# Side-chain replacements in a minibinder against a HicB-family antitoxin

The surface covered by the binder comprised an exposed β-strand edge, the adjoining sheet and part of a nearby helix on a HicB-family antitoxin from Clostridia. All structures and outcomes described here were computed, and none was measured experimentally.

Target sequence: MKRVYPVIMEEGNDFVVVYFPDFDSGTQGENIPKAIEMARDAISMLGVTLEDEGRKIPEPSNYDEIKIKKGQIKTFIDVDFDDYRRKNETKTVKKNCTLPSWLCYEAEKANINFSAVLQEALKEKLNISKDKQLLKYVQKEEMLKAL

Starting binder sequence: MSKLLIKKDGKKIEVIFQDEDGNIYVLEFEGIPDDEDYLPEGLTEENRKRAIKFAKDFIKMLS

Backbone model:
């Protein structure tokens, strides 16, 4: 689903601040191009999060009815929520860990995929490790409450 | 790359900060942020100051 949202941008001393009225939210970038990239990413994430919780994504406000102050810029940010979901479906992150040298040596000699083994172990432990689930749960709930 | 998102809910303002390692922190403010406000565990002082400055700039933008 593709949509276009009006946003307000203002250049500060060090950053460009962006406000998205339809989400009553904002972000920043170090310059205008970066701020646009950050805004597209943020609106996309906010929209898919709302949809995952069974809520409707806000409809875009009327661009002409948005008032701006001197020094502010009003523009459109195009978003593609389906494209955002596809790009983030396969996203992985790097995590550094420390292993005993003998264990690392034996695992490498056996040609073991460290990443695959770690992923399986984490999936198995997640039902036991409530601290890690709680952290992700709190972060997601705080984000949703703000919407 | 670090990311900042700010949300406004009446008097409450939430800054969601994602550090370069992908960790997410939520800073909550009521009114104008102060350097003495709540600091989530694990957030560096530098990133805390950055988040507070962002919140101040956002409030000023909307005032």
């Amino acid at each position: 689903m593709k949509r276009v949202y009006p946003v307000i941008m203002e250049e500060g001393n060090d950053f460009v601040v962006v406000y998205f009225p339809d989400f009553d939210s904002g972000t920043q970038g170090e310059n205008i191009p970066k701020a646009i990239e950050m805004a597209r990413d943020a609106i996309s994430m906010l929209g898919v999060t709302l949809e995952d919780e069974g809520r409707k994504i806000p409809e875009p406000s009327n661009y002409d009815e948005i008032k701006i102050k001197k020094g502010q810029i009003k523009t459109f940010i195009d978003v593609d929520f389906d494209d955002y979901r596809r790009k983030n479906e396969t996203k992985t992150v790097k995590k550094n860990c420390t292993l005993p040298s003998w264990l690392c040596y034996e695992a490498e000699k056996a040609n073991i995929n460290f990443s695959a083994v770690l992923q399986e172990a984490l999936k198995e432990k997640l039902n036991i490790s409530k601290d890690k689930q709680l952290l992700k749960y709190v972060q997601k709930e705080e984000m949703l409450k703000a919407l | 790359m670090s990311k900042l998102l700010i949300k406004k809910d009446g008097k409450k303002i939430e800054v969601i900060f994602q550090d370069e390692d992908g960790n997410i922190y939520v800073l909550e403010f009521e009114g104008i942020p102060d350097d003495e406000d709540y600091l989530p565990e694990g957030l560096t002082e530098e990133n805390r100051k950055r988040a507070i400055k962002f919140a101040k700039d956002f409030i000023k933008m909307l005032s």

The first strand of the 63-residue binder paired with target Asp24 and Gly26 through backbone hydrogen bonds, while its helix lay across the target sheet. Each mutant was built on and compared with the parent sequence, meaning the best design at that point. Residues belong to the binder unless assigned to the target.

## Leu62His

Leu62, at the end of the helix, rested against target Tyr19. In the calculations, Leu62His appeared to compromise binding. Histidine kept that contact and added a backbone hydrogen bond to target Lys69, but the polar ring may have suited the tyrosine less well than a hydrophobic side chain.

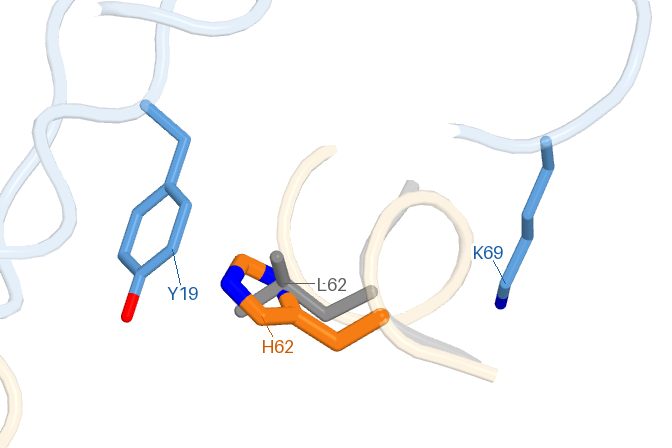
Leu62His is shown with target Tyr19 and Lys69, with the old side chain gray, the new one orange and target residues blue. Each close-up shows one of several predicted models, with close polar atoms joined by dashes; the description keeps to bonds found in a majority of the models.

## Glu14Lys + Thr44Ser

Neither Glu14, in the second strand, nor Thr44, in a loop, made a lasting target contact. This mutant's predicted engagement with the target remained about steady, and it was not kept. Lys14 hydrogen-bonded to the backbone of target Ala146, apparently with little benefit, while Ser44 made no stable contact.

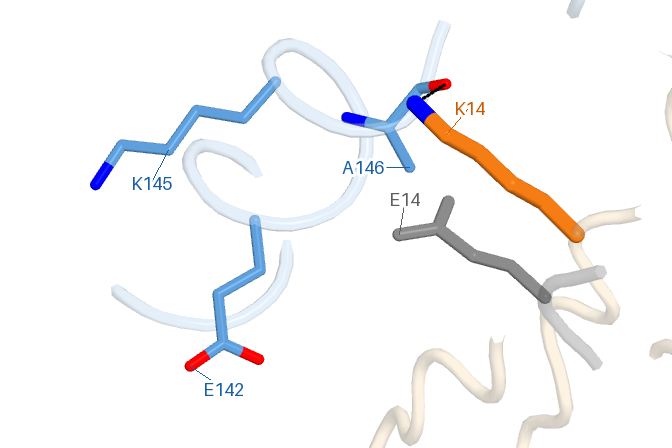
Glu14Lys is shown with target Glu142, Lys145 and Ala146.

## Lys7Ile + Asp9Lys + Glu14Lys

In the first strand, Lys7 lay against target Leu46 and Asp9 had no persistent partner; nor did Glu14. Put simply, these replacements were predicted to make the binder stick more tightly, and the mutant became the parent sequence.

Ile7 retained target Leu46 and also reached target Met143, Ala146 and Leu147, a hydrophobic patch well suited to an aliphatic side chain. Lys14 met target Glu142 through a salt bridge and a hydrogen bond to its backbone, and touched target Ala146. Lys9 only grazed the surface. Since Glu14Lys had brought no gain in the preceding pair, Ile7 was a plausible contributor, although it was not isolated.

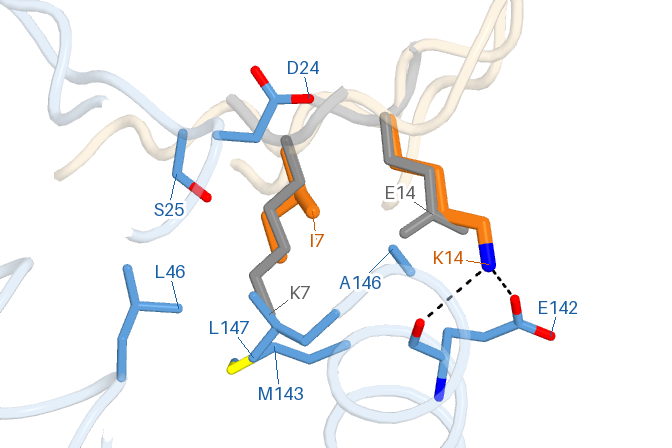
Lys7Ile and Glu14Lys are shown with target residues including Leu46, Glu142, Met143, Ala146 and Leu147.

## Glu28Asp + Thr44Ser

Glu28, in the third strand, sat close to the like charge of target Glu142, while Thr44 had no steady partner. Relative to the parent sequence, this mutant showed a gain in predicted affinity, and both replacements were carried forward. Neither new residue held a target contact, and Lys14 lost its hydrogen bond to the target Glu142 backbone. The shorter aspartate probably eased charge repulsion, though a contribution from Ser44 could not be excluded.

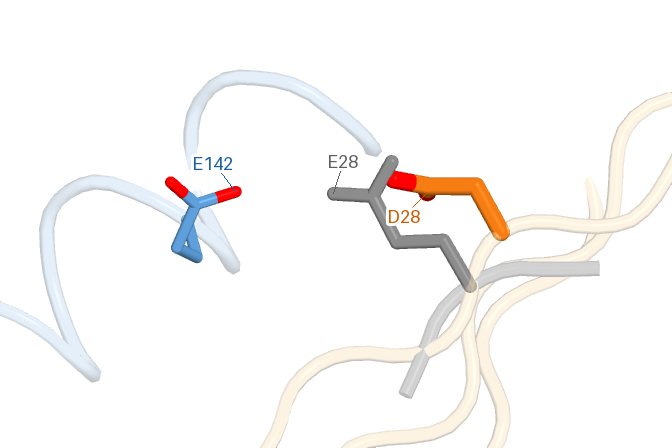
Glu28Asp is shown with target Glu142.

## Lys9Glu + Phe54Trp + Met61Lys

Lys9 brushed target Ala146 and Leu147. In the helix, Phe54 lay on target Thr27 and Gln28, and Met61 nestled among target Ile8, Met9, Glu10, Val17 and Tyr19, with a backbone hydrogen bond to target Gln72. According to the modelling, the combination severely compromised binding and was discarded. No reliable binding pose emerged. A charge in the partly hydrophobic Met61 pocket was one possible cause, but the bulkier tryptophan or the charge reversal could also have mattered.

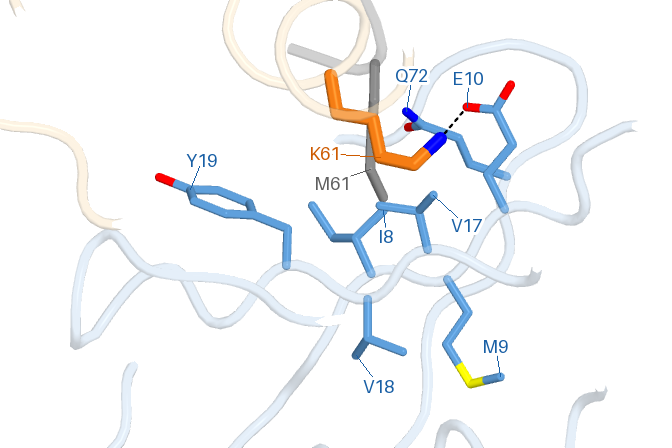
Met61Lys is shown with target residues including Ile8, Glu10, Val17 and Tyr19.

## Lys3Glu + Gly22Ala

Lys3, in the first strand, leaned on target Met38, and Gly22, in the third, skimmed target Leu135. This mutant's predicted engagement faded sharply, and it was set aside. Glu3 formed a salt bridge with target Lys132 and contacted target Leu135 and Gln139, while Ala22 touched target Asp131. However, Leu5 lost target Leu46 and Met143, and Ile7 lost target Ala146. The new interactions seemed to come at the expense of more valuable hydrophobic packing.

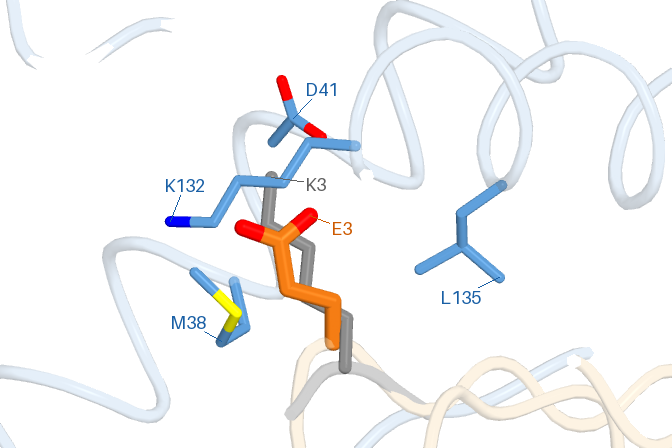
Lys3Glu is shown with target Met38, Asp41, Lys132 and Leu135.

## Lys8Arg

Lys8 engaged target Asp24 through backbone pairing, packing and a salt bridge. In simple terms, Lys8Arg was expected to leave the binder sticking much as before, and Lys8 was retained. Arginine preserved these interactions and added a hydrogen bond to target Tyr19, suggesting that either long, positive side chain served here.

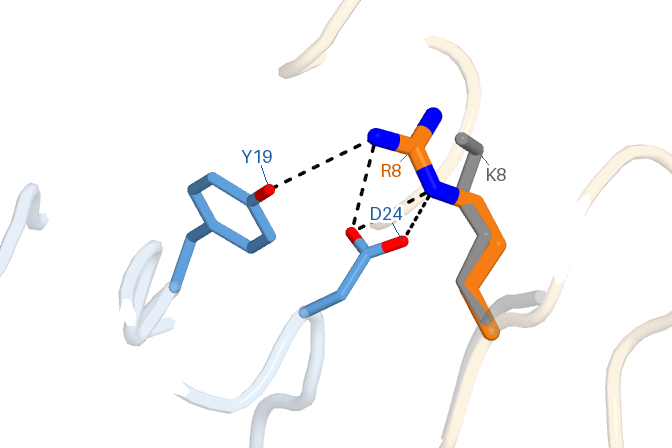
Lys8Arg is shown with target Tyr19 and Asp24.

## Met1Ile + Phe54Tyr + Met61Ser

Met1 lightly touched target Glu30, Lys34 and Met38, Phe54 covered target Thr27 and Gln28, and Met61 filled its pocket. Against the parent sequence, the mutant showed a loss of computed affinity and was dropped. Ile1 had no stable partner, and Tyr54 kept only target Gln28. Ser61 made backbone hydrogen bonds to target Lys69 and Gln72 but none of the methionine's packing, and Phe58 lost target Val17. An underfilled pocket was a reasonable, though unisolated, explanation.

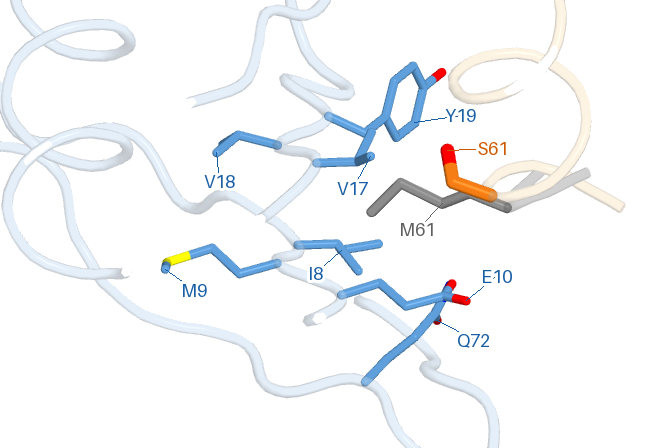
Met61Ser is shown with target residues including Ile8, Val17, Tyr19 and Gln72.

## Lys9Asn + Phe54Ile

Lys9 was marginal to the interface, whereas Phe54 rested on target Thr27 and Gln28. In the predictions, this pair appeared neutral, so the parent sequence stood. Asn9 hydrogen-bonded to the backbone of target Ala146. Ile54 exchanged target Thr27 for target Phe15, which Lys53 and Asp57 also reached. An aromatic ring thus seemed dispensable at position 54.

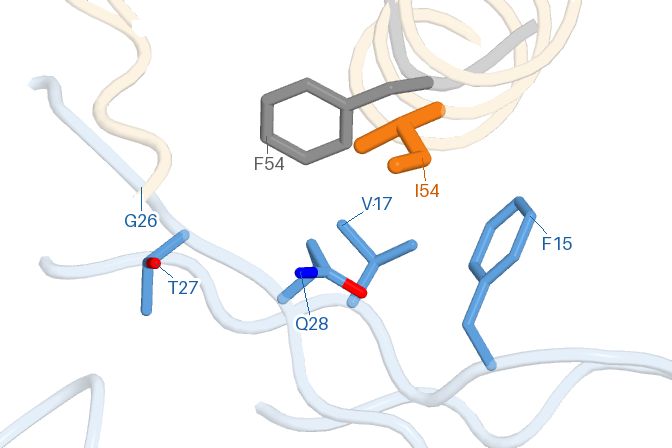
Phe54Ile is shown with target residues including Phe15, Thr27 and Gln28.

## Ile7Asn + Gly22Gln + Met61Leu

Ile7 occupied the hydrophobic patch, Gly22 grazed target Leu135, and Met61 sat in the sheet pocket. The mutant's modelled engagement weakened, and it was not pursued. Asn7 touched only target Ala146, Gln22 had no lasting contact, and Leu5 lost target Leu46. Leu61 reproduced most of the methionine's contacts, so the small, polar residue at position 7 was the likelier liability.

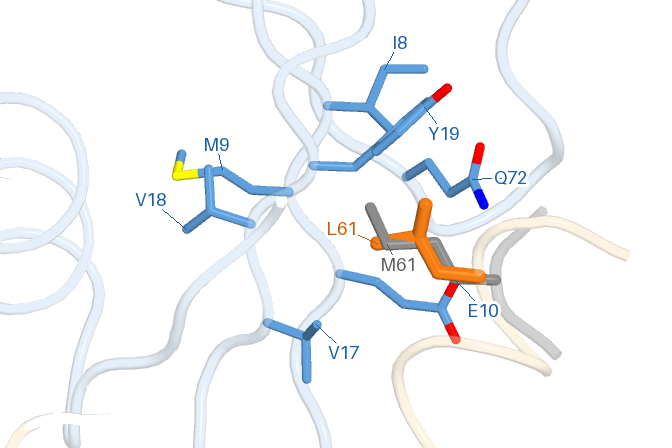
Met61Leu is shown with target residues including Ile8, Glu10, Val17 and Tyr19.

## Ile7Val + Met61Phe

Ile7 spanned target Leu46, Met143, Ala146 and Leu147, while Met61 lay in the pocket lined by target Ile8, Val17 and Tyr19. Put plainly, the pair was predicted to make the binder stick far less tightly, and it was rejected.

Val7 reached only target Ala146. Phe61 still contacted the pocket but lost the backbone hydrogen bond to target Gln72. Phe58 left target Val17, and both Ile16 and Ile24 left target Gln139. Valine may have been too short and phenylalanine too rigid, but their effects could not be separated.

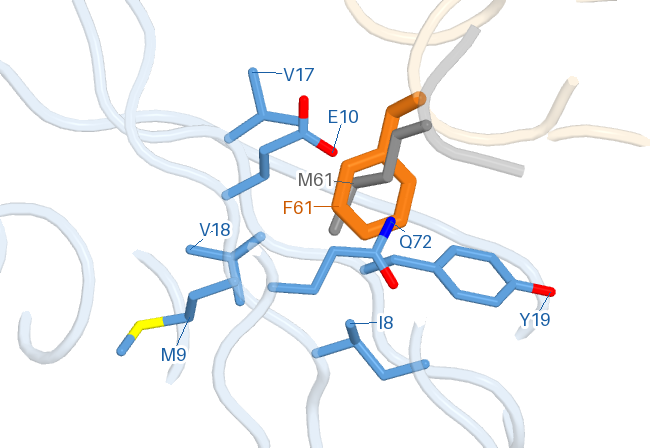
Met61Phe is shown with target residues including Ile8, Val17, Tyr19 and Gln72.

## Lys3Met

Lys3 lay against target Met38. Compared with the parent sequence, Lys3Met showed essentially no change in predicted affinity and was not adopted. Methionine only skimmed target Met38, Asp41 and Gln139, suggesting that a positive charge was not essential here.

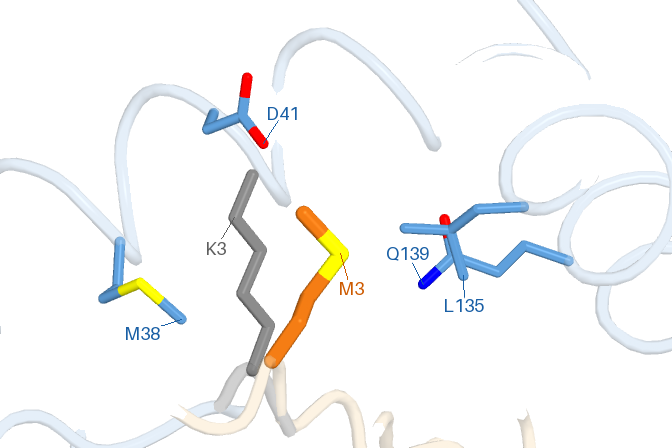
Lys3Met is shown with target Met38, Asp41, Leu135 and Gln139.

## Phe17Leu

Phe17, in the second strand, had no persistent contact with the target. In the calculations, Phe17Leu appeared to boost binding, and it entered the parent sequence. Leucine made no steady contact either, so the contacts did not explain the gain. An adjustment of the binder's internal packing was one possibility.

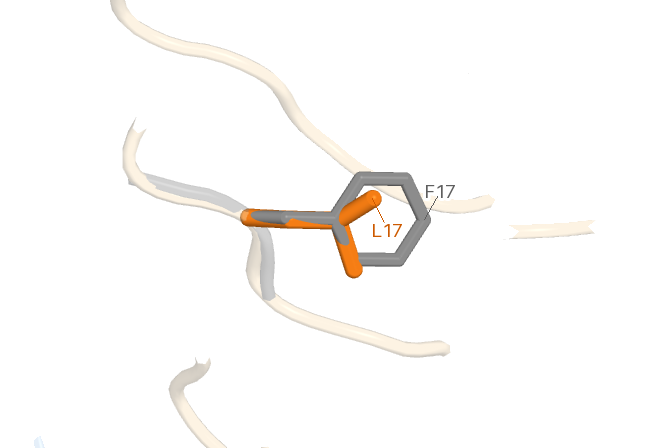
Phe17Leu is shown with no target residue close enough to be drawn.

## Ile7Glu + Lys9Asp

Ile7 now rested on target Met143, Ala146 and Leu147, and Lys9 brushed the latter two. This mutant's predicted engagement declined, and the parent sequence was kept. The binder shifted, leaving Glu7 against target Leu46 and Asp9 without a partner. Lys8 gained a salt bridge to target Asp24, but Lys14 lost target Glu142 and Ala146. A carboxylate was probably a poor match for the hydrophobic patch.

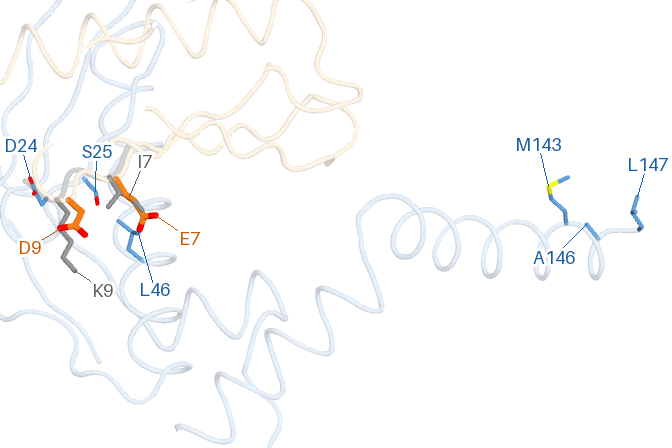
Ile7Glu and Lys9Asp are shown with target residues including Leu46, Met143, Ala146 and Leu147.

## Ile6Gln

Ile6, in the first strand, both packed against target Gly26 and paired with its backbone. In short, Ile6Gln was predicted to make the binder stick much less tightly, and it was discarded. Glutamine kept the backbone hydrogen bond but lost the packing. Phe58 also lost target Val17, although Met61 gained target Val18. Because glycine has no side chain, the β-branched isoleucine probably supplied hydrophobic bulk over this spot and helped seat the helix.

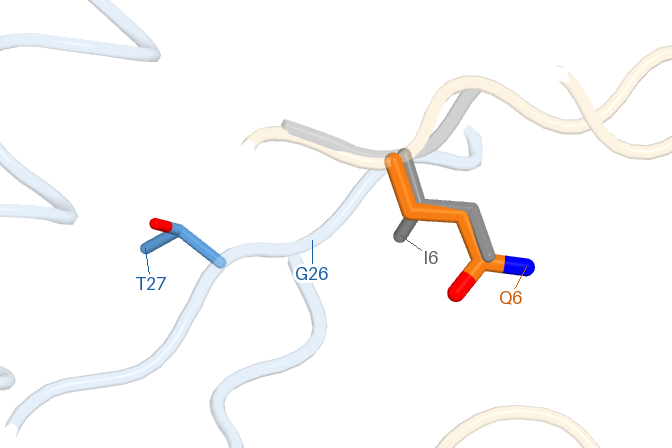
Ile6Gln is shown with target Gly26 and Thr27.

## Val26Arg + Met61Asn + Leu62Glu

Val26, in the third strand, touched target Glu142, Met61 occupied its pocket, and Leu62 lay on target Tyr19. Relative to the parent sequence, the mutant showed a loss of expected affinity and was not retained.

Arg26 formed a salt bridge with target Glu142 while Lys14 lost its own, and the arginine approached the like charge of target Lys145. Asn61 hydrogen-bonded to target Lys69 and Gln72 but packed only against target Tyr19. Glu62 sat near negatively charged target Asp24. Lost packing and both repulsions could have contributed.

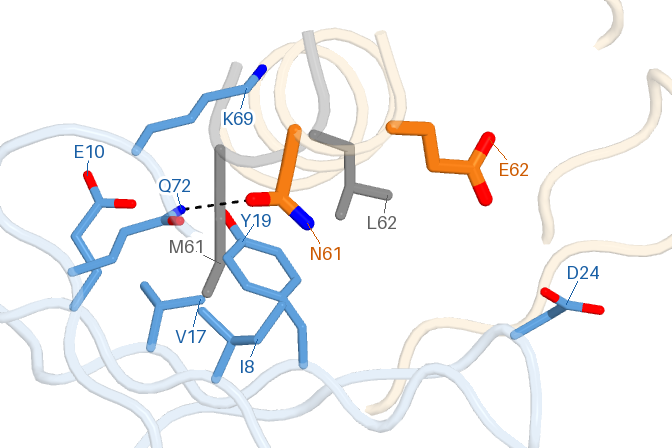
Met61Asn and Leu62Glu are shown with target residues including Val17, Tyr19, Asp24 and Gln72.

## Final design and target preferences

The best design carried Lys7Ile + Asp9Lys + Glu14Lys + Phe17Leu + Glu28Asp + Thr44Ser. It was predicted to bind far better than the starting binder, with a confidently modelled interface.

Final binder sequence: MSKLLIIKKGKKIKVILQDEDGNIYVLDFEGIPDDEDYLPEGLSEENRKRAIKFAKDFIKMLS

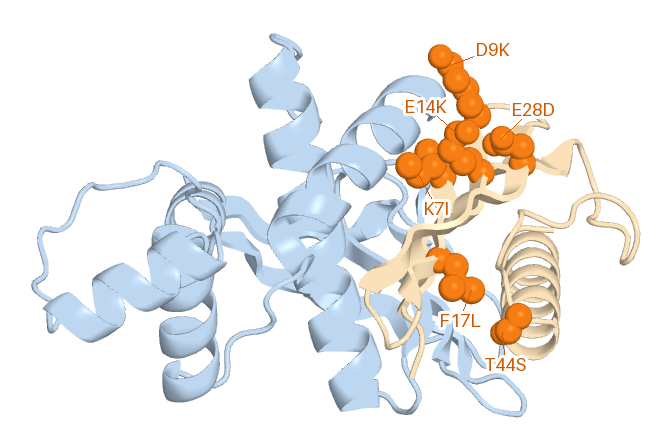
The final complex is shown with the target pale blue, the binder pale orange and side chains differing from the start as orange spheres.

The predictions favored a first strand paired with target Asp24 and Gly26, with hydrophobic Ile6 over the glycine and lysine or arginine at position 8. Ile7 suited the patch formed by target Met143, Ala146 and Leu147, whereas mutants with shorter or polar residues there fared worse, always alongside other replacements. Near target Glu142, the favored arrangement combined Lys14 with the short Asp28. Leucine was preferred at position 17 for reasons that remained unclear.

On the helix, the predictions favored hydrophobic cover of target Val17 and Tyr19 by Phe58, flexible Met61 and Leu62. Every mutant that replaced Met61 scored worse, though none changed it alone. Position 3 tolerated methionine, and positions 9 and 54 jointly tolerated asparagine and isoleucine. The changes to avoid were polar residues at the hydrophobic anchors, like charges near target Asp24 or Glu142, and new hydrogen bonds or salt bridges gained at the cost of packing.